Nanobody mutations against a DUF4476 domain-containing protein

The target is a DUF4476 domain-containing protein from an unclassified Achromobacter.

Target sequence (possibly one domain of the protein): MRGNSLRFKRLTVVLLFSWLPAVAVAEEVDTSALDAPQFSLGMVGFIGRISDAEKRMLEVEKSPEASRIFSAIVEDEGRGGVARLYAACGLKRSDRSQFDHAFNRLENTDEKVSVMYGDVMQQEDFKVLLAQIKGGLC

Starting nanobody (numbered sequentially, not by an antibody scheme): EVQLVESGGGLVQAGGSLRLSCAASGSYTLGYYLRWYRQAPGKQRELVASITSDDRTDYVDSVKGRFTISRDNAENTLYLQMNSLKPEDTAVYYCWDYDIDGDKDEYWGQGTQVTVSS

Folding the sequences together gives this model.
């Protein structure tokens, strides 16, 4: 009696099932919260809480993929300026070299971004905010 | 309720030094993200320095080389060493804690006054 035929059945089934959990663990972090209506850092409004977008930025920053995720968002011209500025903040802290590379490419971007300063909403230039980020805004 | 308590503020002459401390009330353990903010009279609150539980630090340019943020996880305390103080450093200084690995809530202290005279 040879158990050779059992080897093919068991090996195939085991290999297929053993890979499913690894694929599920590799799910990307959701970055949609970075597309807030305004860019804001620190205390906002009279409540004195940081925004959901800033909280999501900090969550992504803890990911081992932070540099890749933030770089992709910063460089995506189809993504809104608010999300790109949050990603620039996270990128500066996660990978300064990649931030400097992105900054040199984007420092003259001609786009307006809505910003919340305390309880006052204003329009600001993307390039001005990006320079402020380089200088320690975040 | 968790309260953060700052200490170490005061009046100091330009060129002097202060060390700020921030501790949590009760059994609360300070979170992964800690920051110092400051608010000068008539101005908005601004970030000064940040630190993670694995000691990654960042500073606003105006304080780099003069201020040092640190944390002592065993003592559950956040610090800000402020050297070469200037009158423009005059502000109320606040510690901030975001408990990303716990309740995902943020905590603020009530602030400590730093006044730098010329």
């Amino acid at each position: 009696m040879r158990g050779n035929s059992l080897r093919f059945k068991r090996l195939t089934v085991v290999l297929l099932f053993s890979w499913l959990p690894a694929v599920a663990v590799a799910e990307e972090v959701d970055t949609s919260a970075l597309d807030a209506p305004q860019f804001s850092l620190g205390m906002v409004g009279f409540i004195g809480r940081i925004s959901d977008a800033e909280k999501r930025m900090l969550e992504v920053e803890k990911s081992p993929e932070a540099s890749r995720i933030f770089s992709a968002i910063v460089e995506d011209e189809g993504r809104g300026g608010v999300a790109r500025l949050y990603a620039a903040c996270g990128l500066k802290r996660s990978d300064r070299s990649q931030f400097d590379h992105a900054f040199n490419r984007l420092e003259n971007t001609d786009e307006k971004v809505s910003v919340m300063y305390g309880d006052v909403m204003q329009q600001e230039d993307f390039k001005v905010l990006l320079a402020q980020i380089k200088g320690g805004l975040c | 309720e968790v309260q953060l308590v700052e200490s170490g503020g005061g009046l100091v002459q330009a060129g002097g030094s202060l060390r700020l401390s921030c501790a949590a009330s009760g059994s609360y353990t300070l979170g992964y993200y800690l920051r110092w903010y400051r608010q000068a009279p008539g101005k908005q609150r601004e970030l000064v320095a940040s630190i993670t539980s694995d000691d990654r630090t960042d500073y606003v340019d105006s304080v780099k080389g003069r201020f040092t943020i640190s944390r002592d996880n065993a003592e559950n305390t956040l610090y800000l060493q402020m050297n070469s103080l200037k009158p423009e450093d005059t502000a109320v200084y606040y510690c901030w804690d975001y408990d990303i690995d716990g309740d995902k809530d943020e905590y603020w202290g009530q602030g400590t006054q730093v006044t730098v005279s010329s």

All structures and binding outcomes here are computed predictions, with nothing measured in an assay.

1. I100W, in CDR3, is predicted to weaken binding greatly. The original isoleucine rests against E59 and K62 on a target helix, whereas the mutant cannot be placed on the target with confidence. The much larger indole may simply not fit there. The starting design remains the incumbent.

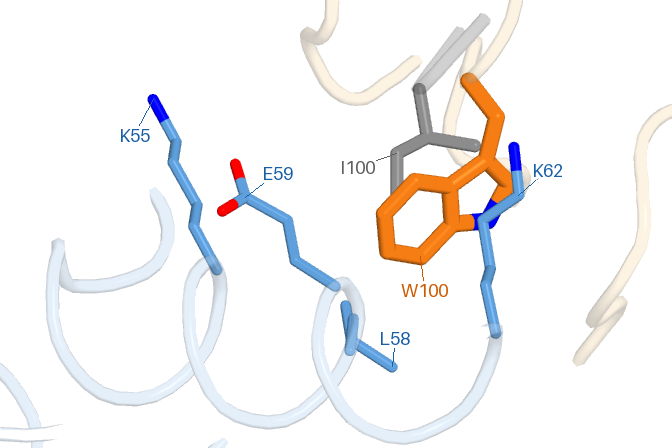
I100W, with the old side chain in gray, the new one in orange, and target K55, L58, E59 and K62 in blue. The close-ups each come from a single predicted structure, whose polar contacts are dashed; the text follows the consensus of the predictions, so the two can differ.

2. Y32G, in CDR1, is expected to reduce affinity. The tyrosine lies against target K62, and glycine keeps no steady contact. Elsewhere, binder Y98 gains a hydrogen bond to target E59, while binder W108 loses one to the target G48 backbone. The ring probably offers a useful surface for the lysine's long side chain, and Y32 stays.

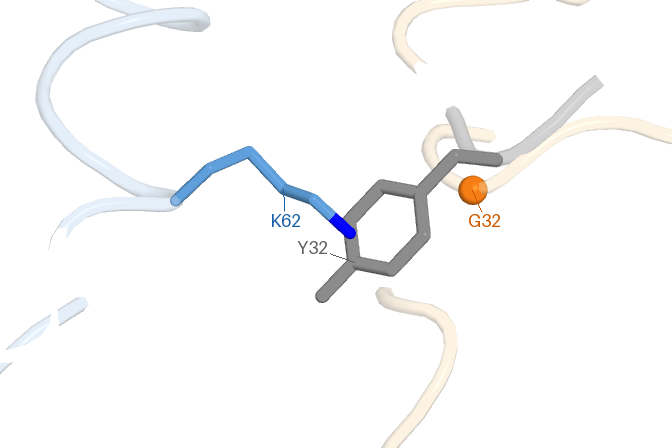
Y32G beside target K62.

3. The CDR3 pair D103N/D105E is predicted to strengthen binding. Position 103 has no lasting target contact before or after, and either acid at 105 forms a salt bridge with target loop residue R49, so the contacts do not explain the gain. Glutamate's longer reach or the removal of a charge at 103 might help, but neither is tested alone. This mutant becomes the incumbent.

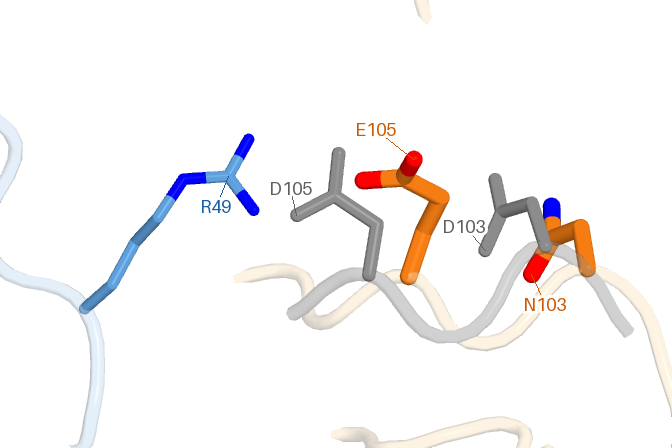
D103N/D105E with target R49.

4. Y32L/Y33L/D58G/D101G spans all three CDRs and is expected to reduce affinity sharply. In the incumbent, both tyrosines touch target K62, and Y33 also lies on target L58 and hydrogen-bonds to its backbone. Binder D58 and D101 form salt bridges with target K92 and K62, respectively. The mutant yields no reliable complex, and the blame cannot be divided among the lost rings and charges. None of the mutations is kept.

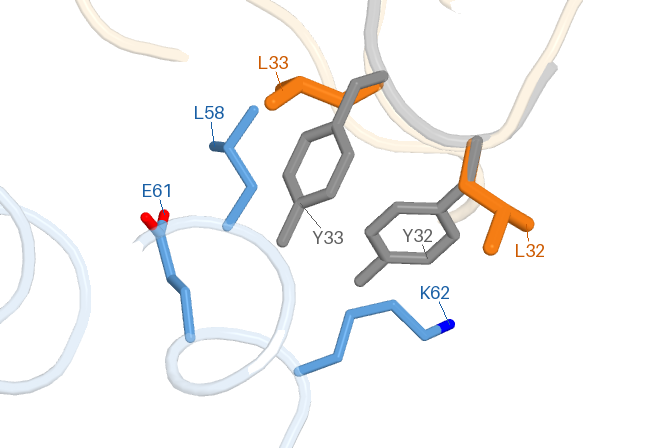
Y32L/Y33L laid onto the earlier design's pose, with target L58, E61 and K62.

5. With Y33Q in CDR1, predicted binding is about unchanged. Glutamine trades the tyrosine's contacts with target L58 and K62 for a hydrogen bond to target E61. The salt bridges from binder R35 and E106 to target E54 and K55 also disappear, as does binder Q44's contact with target Y117. The new bond may offset some of this, and tyrosine seems replaceable here, but the incumbent holds.

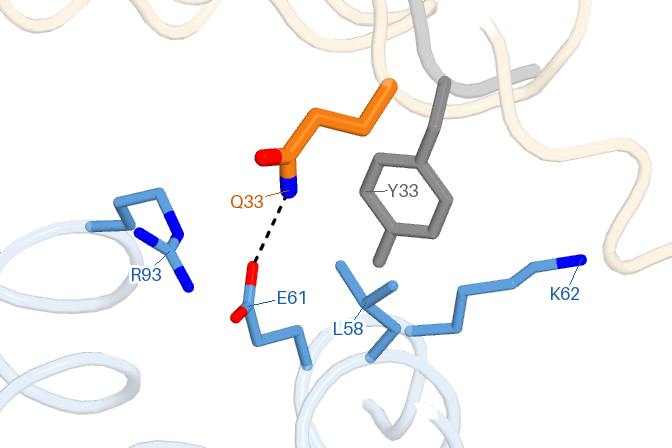
Y33Q among target L58, E61, K62 and R93.

6. For Y32K/Y33N/Y59F/I100L, spread over the three CDRs, the prediction is much weaker binding. The incumbent's Y32, Y33 and I100 together cover target L58, E59 and K62, while its Y59 only grazes target G136. No dependable pose emerges for the mutant. Removing two rings and putting a lysine near target K62 are plausible causes, though neither is isolated. The set is dropped.

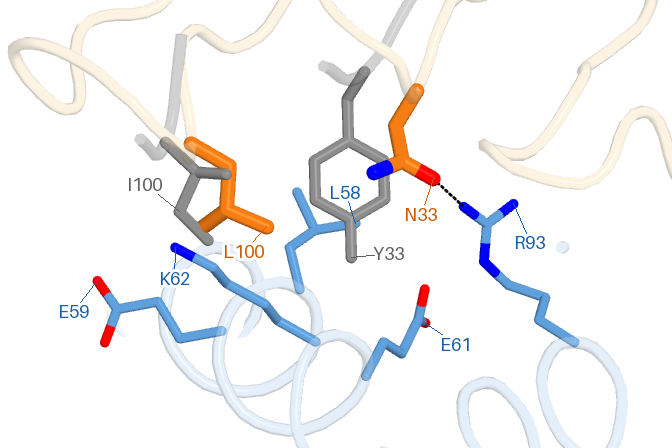
Y33N/I100L with target L58, E59, E61, K62 and R93.

7. Y32D, in CDR1, is expected to reduce affinity substantially. Aspartate replaces the ring's packing against target K62 with a salt bridge to the same lysine, which on paper looks attractive. Taken with Y32G, the result suggests that the ring's broad surface is worth more here than a charge pair, which must pay for shedding water. The incumbent keeps Y32.

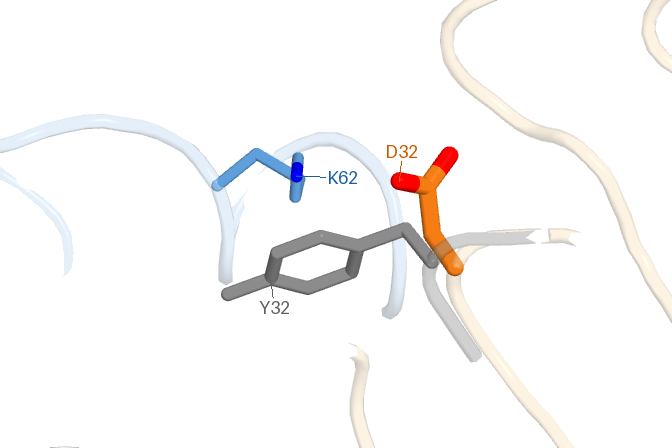
Y32D next to target K62.

8. E105N/E106K, in CDR3, is predicted to weaken binding severely. The incumbent's E105 pairs with target R49, while its E106 touches R49, hydrogen-bonds to the target I50 backbone and pairs with target K55. The mutant has no trustworthy placement. Neutralizing one acid and reversing the other probably spoils the match to this basic patch, and both mutations are discarded.

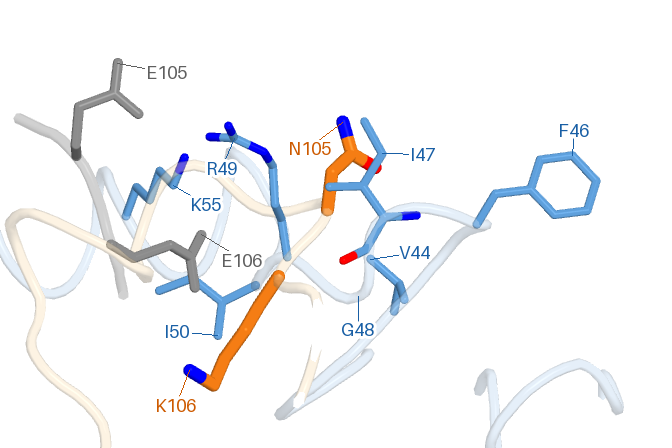
E105N/E106K laid onto the earlier design's pose, with target residues including G48, R49, I50 and K55.

9. D58N/Y59D/I100N/D101I, in CDR2 and CDR3, is expected to reduce affinity by a wide margin. It removes the acids that pair with target K92 and K62, and puts a polar amide where binder I100 meets target L58, E59 and K62. The modelled complex is too uncertain to show which change matters most. The incumbent stands.

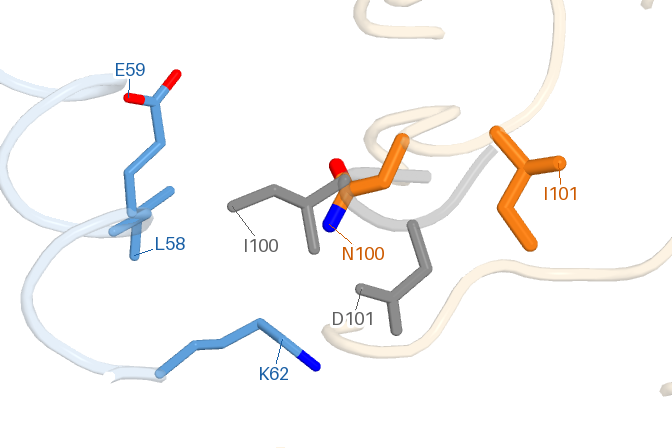
I100N/D101I superimposed on the earlier design's pose, with target L58, E59 and K62.

10. Y33H/D58Q, in CDR1 and CDR2, is predicted to weaken binding greatly. Histidine touches target L58 and R93 but lacks the tyrosine's backbone hydrogen bond, and glutamine turns the salt bridge to target K92 into a hydrogen bond. Binder framework residues L47 and V60 lose their hold on target C138 and G136, although CDR3 gains contacts with target K55 and E59. Losing the acid may loosen the framework side of the interface, but the two effects cannot be separated. Neither mutation is adopted from this mutant.

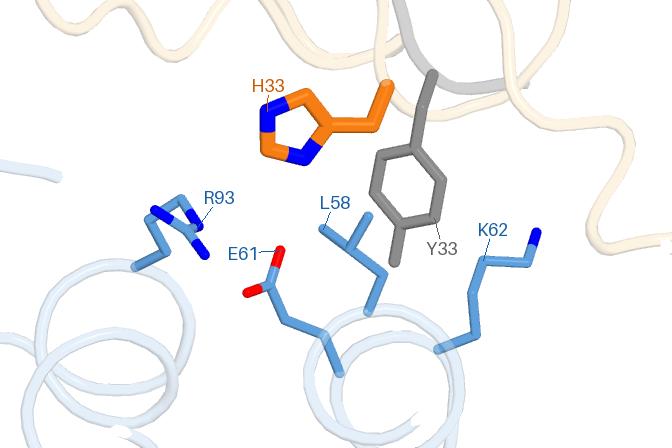
Y33H with target L58, E61, K62 and R93.

11. With Y32L/D58E/Y98S/I100D, across all three CDRs, affinity is expected to fall steeply. The incumbent's Y32, Y98 and I100 lie along the target helix from K55 to K62, and the mutant finds no convincing pose. Serine and aspartate would probably cover target L58 poorly, and the new acid at 100 could repel target E59. These remain guesses, and the set is rejected.

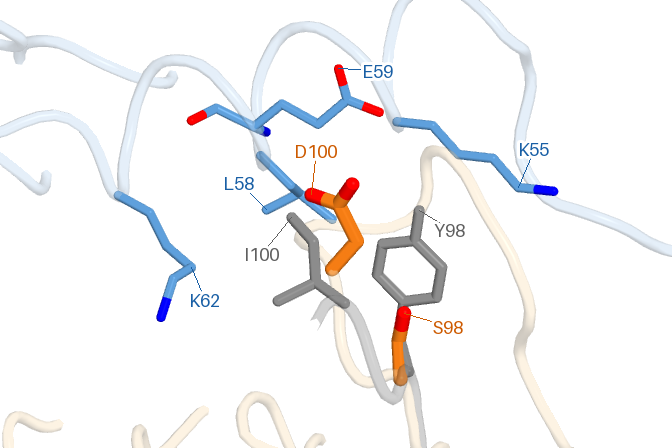
Y98S/I100D laid onto the earlier design's pose, with target K55, L58, E59 and K62.

12. Y33F, in CDR1, is expected to enhance affinity. Without the hydroxyl, the hydrogen bond to the target L58 backbone goes, and the ring sits against target L58 and E61 instead of L58 and K62. Binder E106 also loses its salt bridge to target K55, and binder Q44 its contact with target Y117. Those losses do not account for a gain, though the ring may settle more comfortably on the helix. This mutant is the new incumbent.

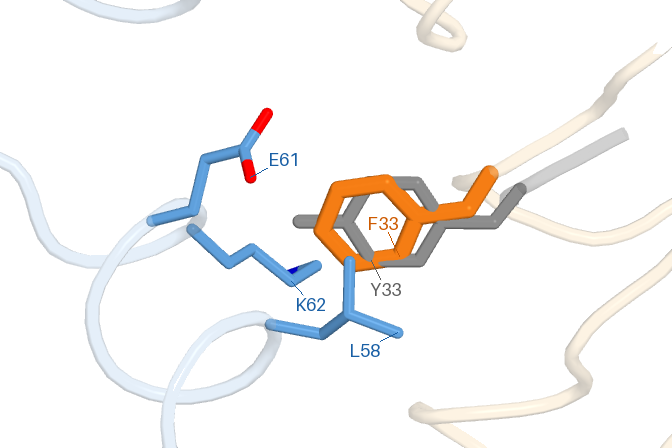
Y33F against target L58, E61 and K62.

13. F33H/I100V/G102I/E106P, in CDR1 and CDR3, is predicted to strengthen binding. Histidine keeps the packing on target L58 and E61 and restores the hydrogen bond to the L58 backbone. The smaller valine touches only target E59, position 102 still has no steady contact, and proline rests on target I50 without the glutamate's hydrogen bond. Binder E105 now supplies that bond and pairs with target K55. Binder D99 gains a salt bridge to target K62, binder R56 a hydrogen bond to the target E61 backbone, and the binder K104 backbone one to target K55, while binder W96 leaves target I50. Proline may help reshape CDR3, but no single mutation can take the credit. All four pass into the incumbent.

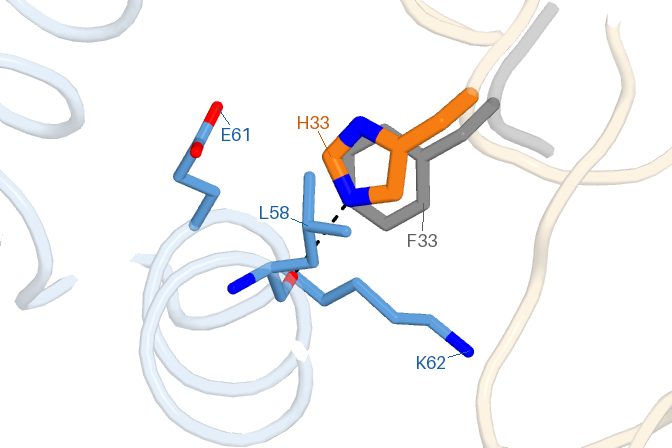
F33H with target L58, E61 and K62.

14. The CDR1 pair Y32D/R35F is expected to reduce affinity drastically. In the incumbent, Y32 leans on target K62, and R35 forms a salt bridge with target E54 despite lying near target R93. The mutant docks differently, with its D32 on target G136 and its F35 just brushing target L41. Y32D was already harmful alone, so the cost of R35F is unclear. Neither is kept.

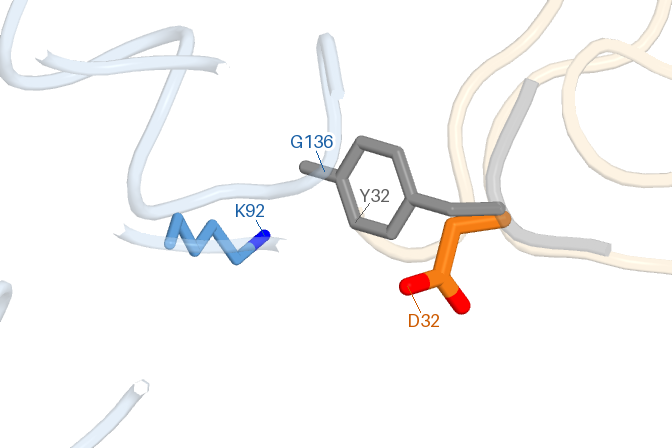
Y32D with the old binder laid onto the new pose, showing target K92 and G136.

15. Y59F, in CDR2, is predicted to leave binding essentially as it is. Either ring makes only glancing contact with target K92, so the hydroxyl appears to contribute little. The incumbent retains Y59.

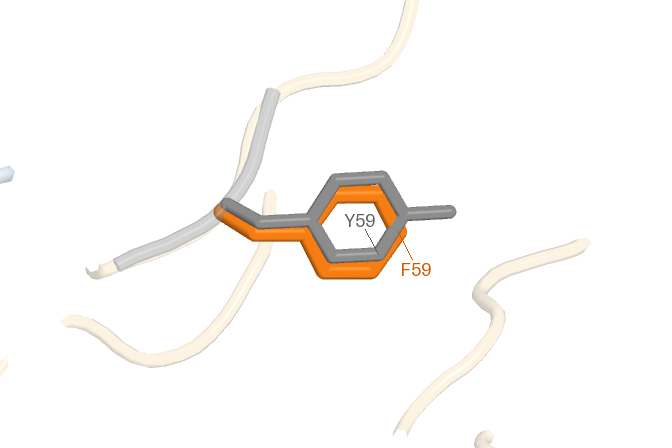
Y59F, with no target residue near enough to be drawn.

16. E105L/P106L, in CDR3, is predicted to weaken binding sharply. The incumbent's E105 engages target R49, K55 and the I50 backbone, and its P106 lies against that same isoleucine. The mutant cannot be positioned reliably. Leucine can reproduce neither glutamate's polar bonds nor proline's backbone restraint, and either loss could be responsible. The incumbent is unchanged.

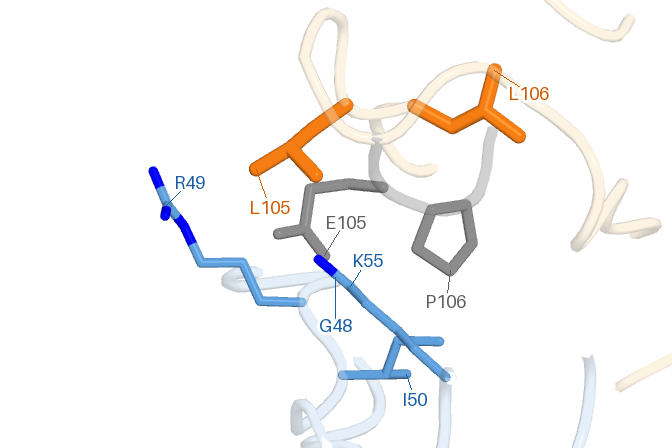
E105L/P106L laid onto the earlier design's pose, with target G48, R49, I50 and K55.

The best design is mutant 13, which carries Y33H/I100V/G102I/D103N/D105E/E106P relative to the start. It is predicted to bind far more strongly than the starting nanobody, and its interface is modelled with confidence.

Final sequence: EVQLVESGGGLVQAGGSLRLSCAASGSYTLGYHLRWYRQAPGKQRELVASITSDDRTDYVDSVKGRFTISRDNAENTLYLQMNSLKPEDTAVYYCWDYDVDINKEPYWGQGTQVTVSS

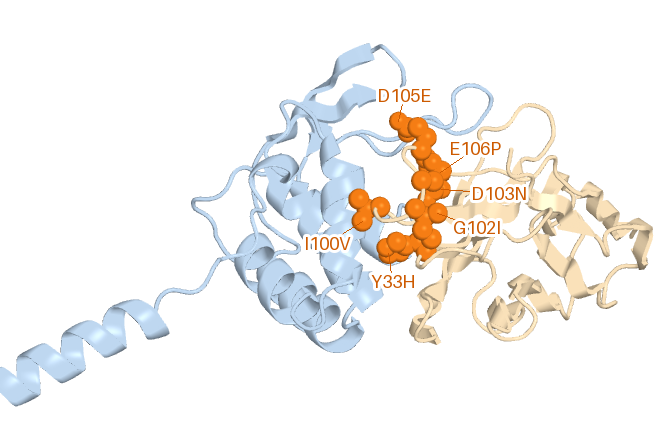
The final complex, with the target in pale blue, the binder in pale orange and side chains that differ from the start as orange spheres.

The predictions favor a binder that covers the target helix around L58 to K62 with rings and compact hydrophobic side chains. Binder position 32 does best as tyrosine. At 33, phenylalanine beats tyrosine, glutamine is tolerated, and histidine appears in both a winning and a losing combination. Binder Y98 covers target I50 and L58, while position 100 suits isoleucine or valine.

Around that core, the predictions favor acids facing the target's basic residues: binder D58 toward target K92 and R96, binder D99 and D101 toward target K62, and binder E105 toward target R49 and K55, with P106 alongside on target I50. Binder R35 supplies the opposite pairing with target E54, and framework L47, V60 and D61 hold the target's G135 to C138 stretch. Support for these positions comes from modelled contacts and combined mutations, so their individual worth is uncertain.

The changes to avoid, by these predictions, are glycine or aspartate at binder position 32, tryptophan at 100, and combinations that strip the rings from the helix or remove the acid at 58 or 105.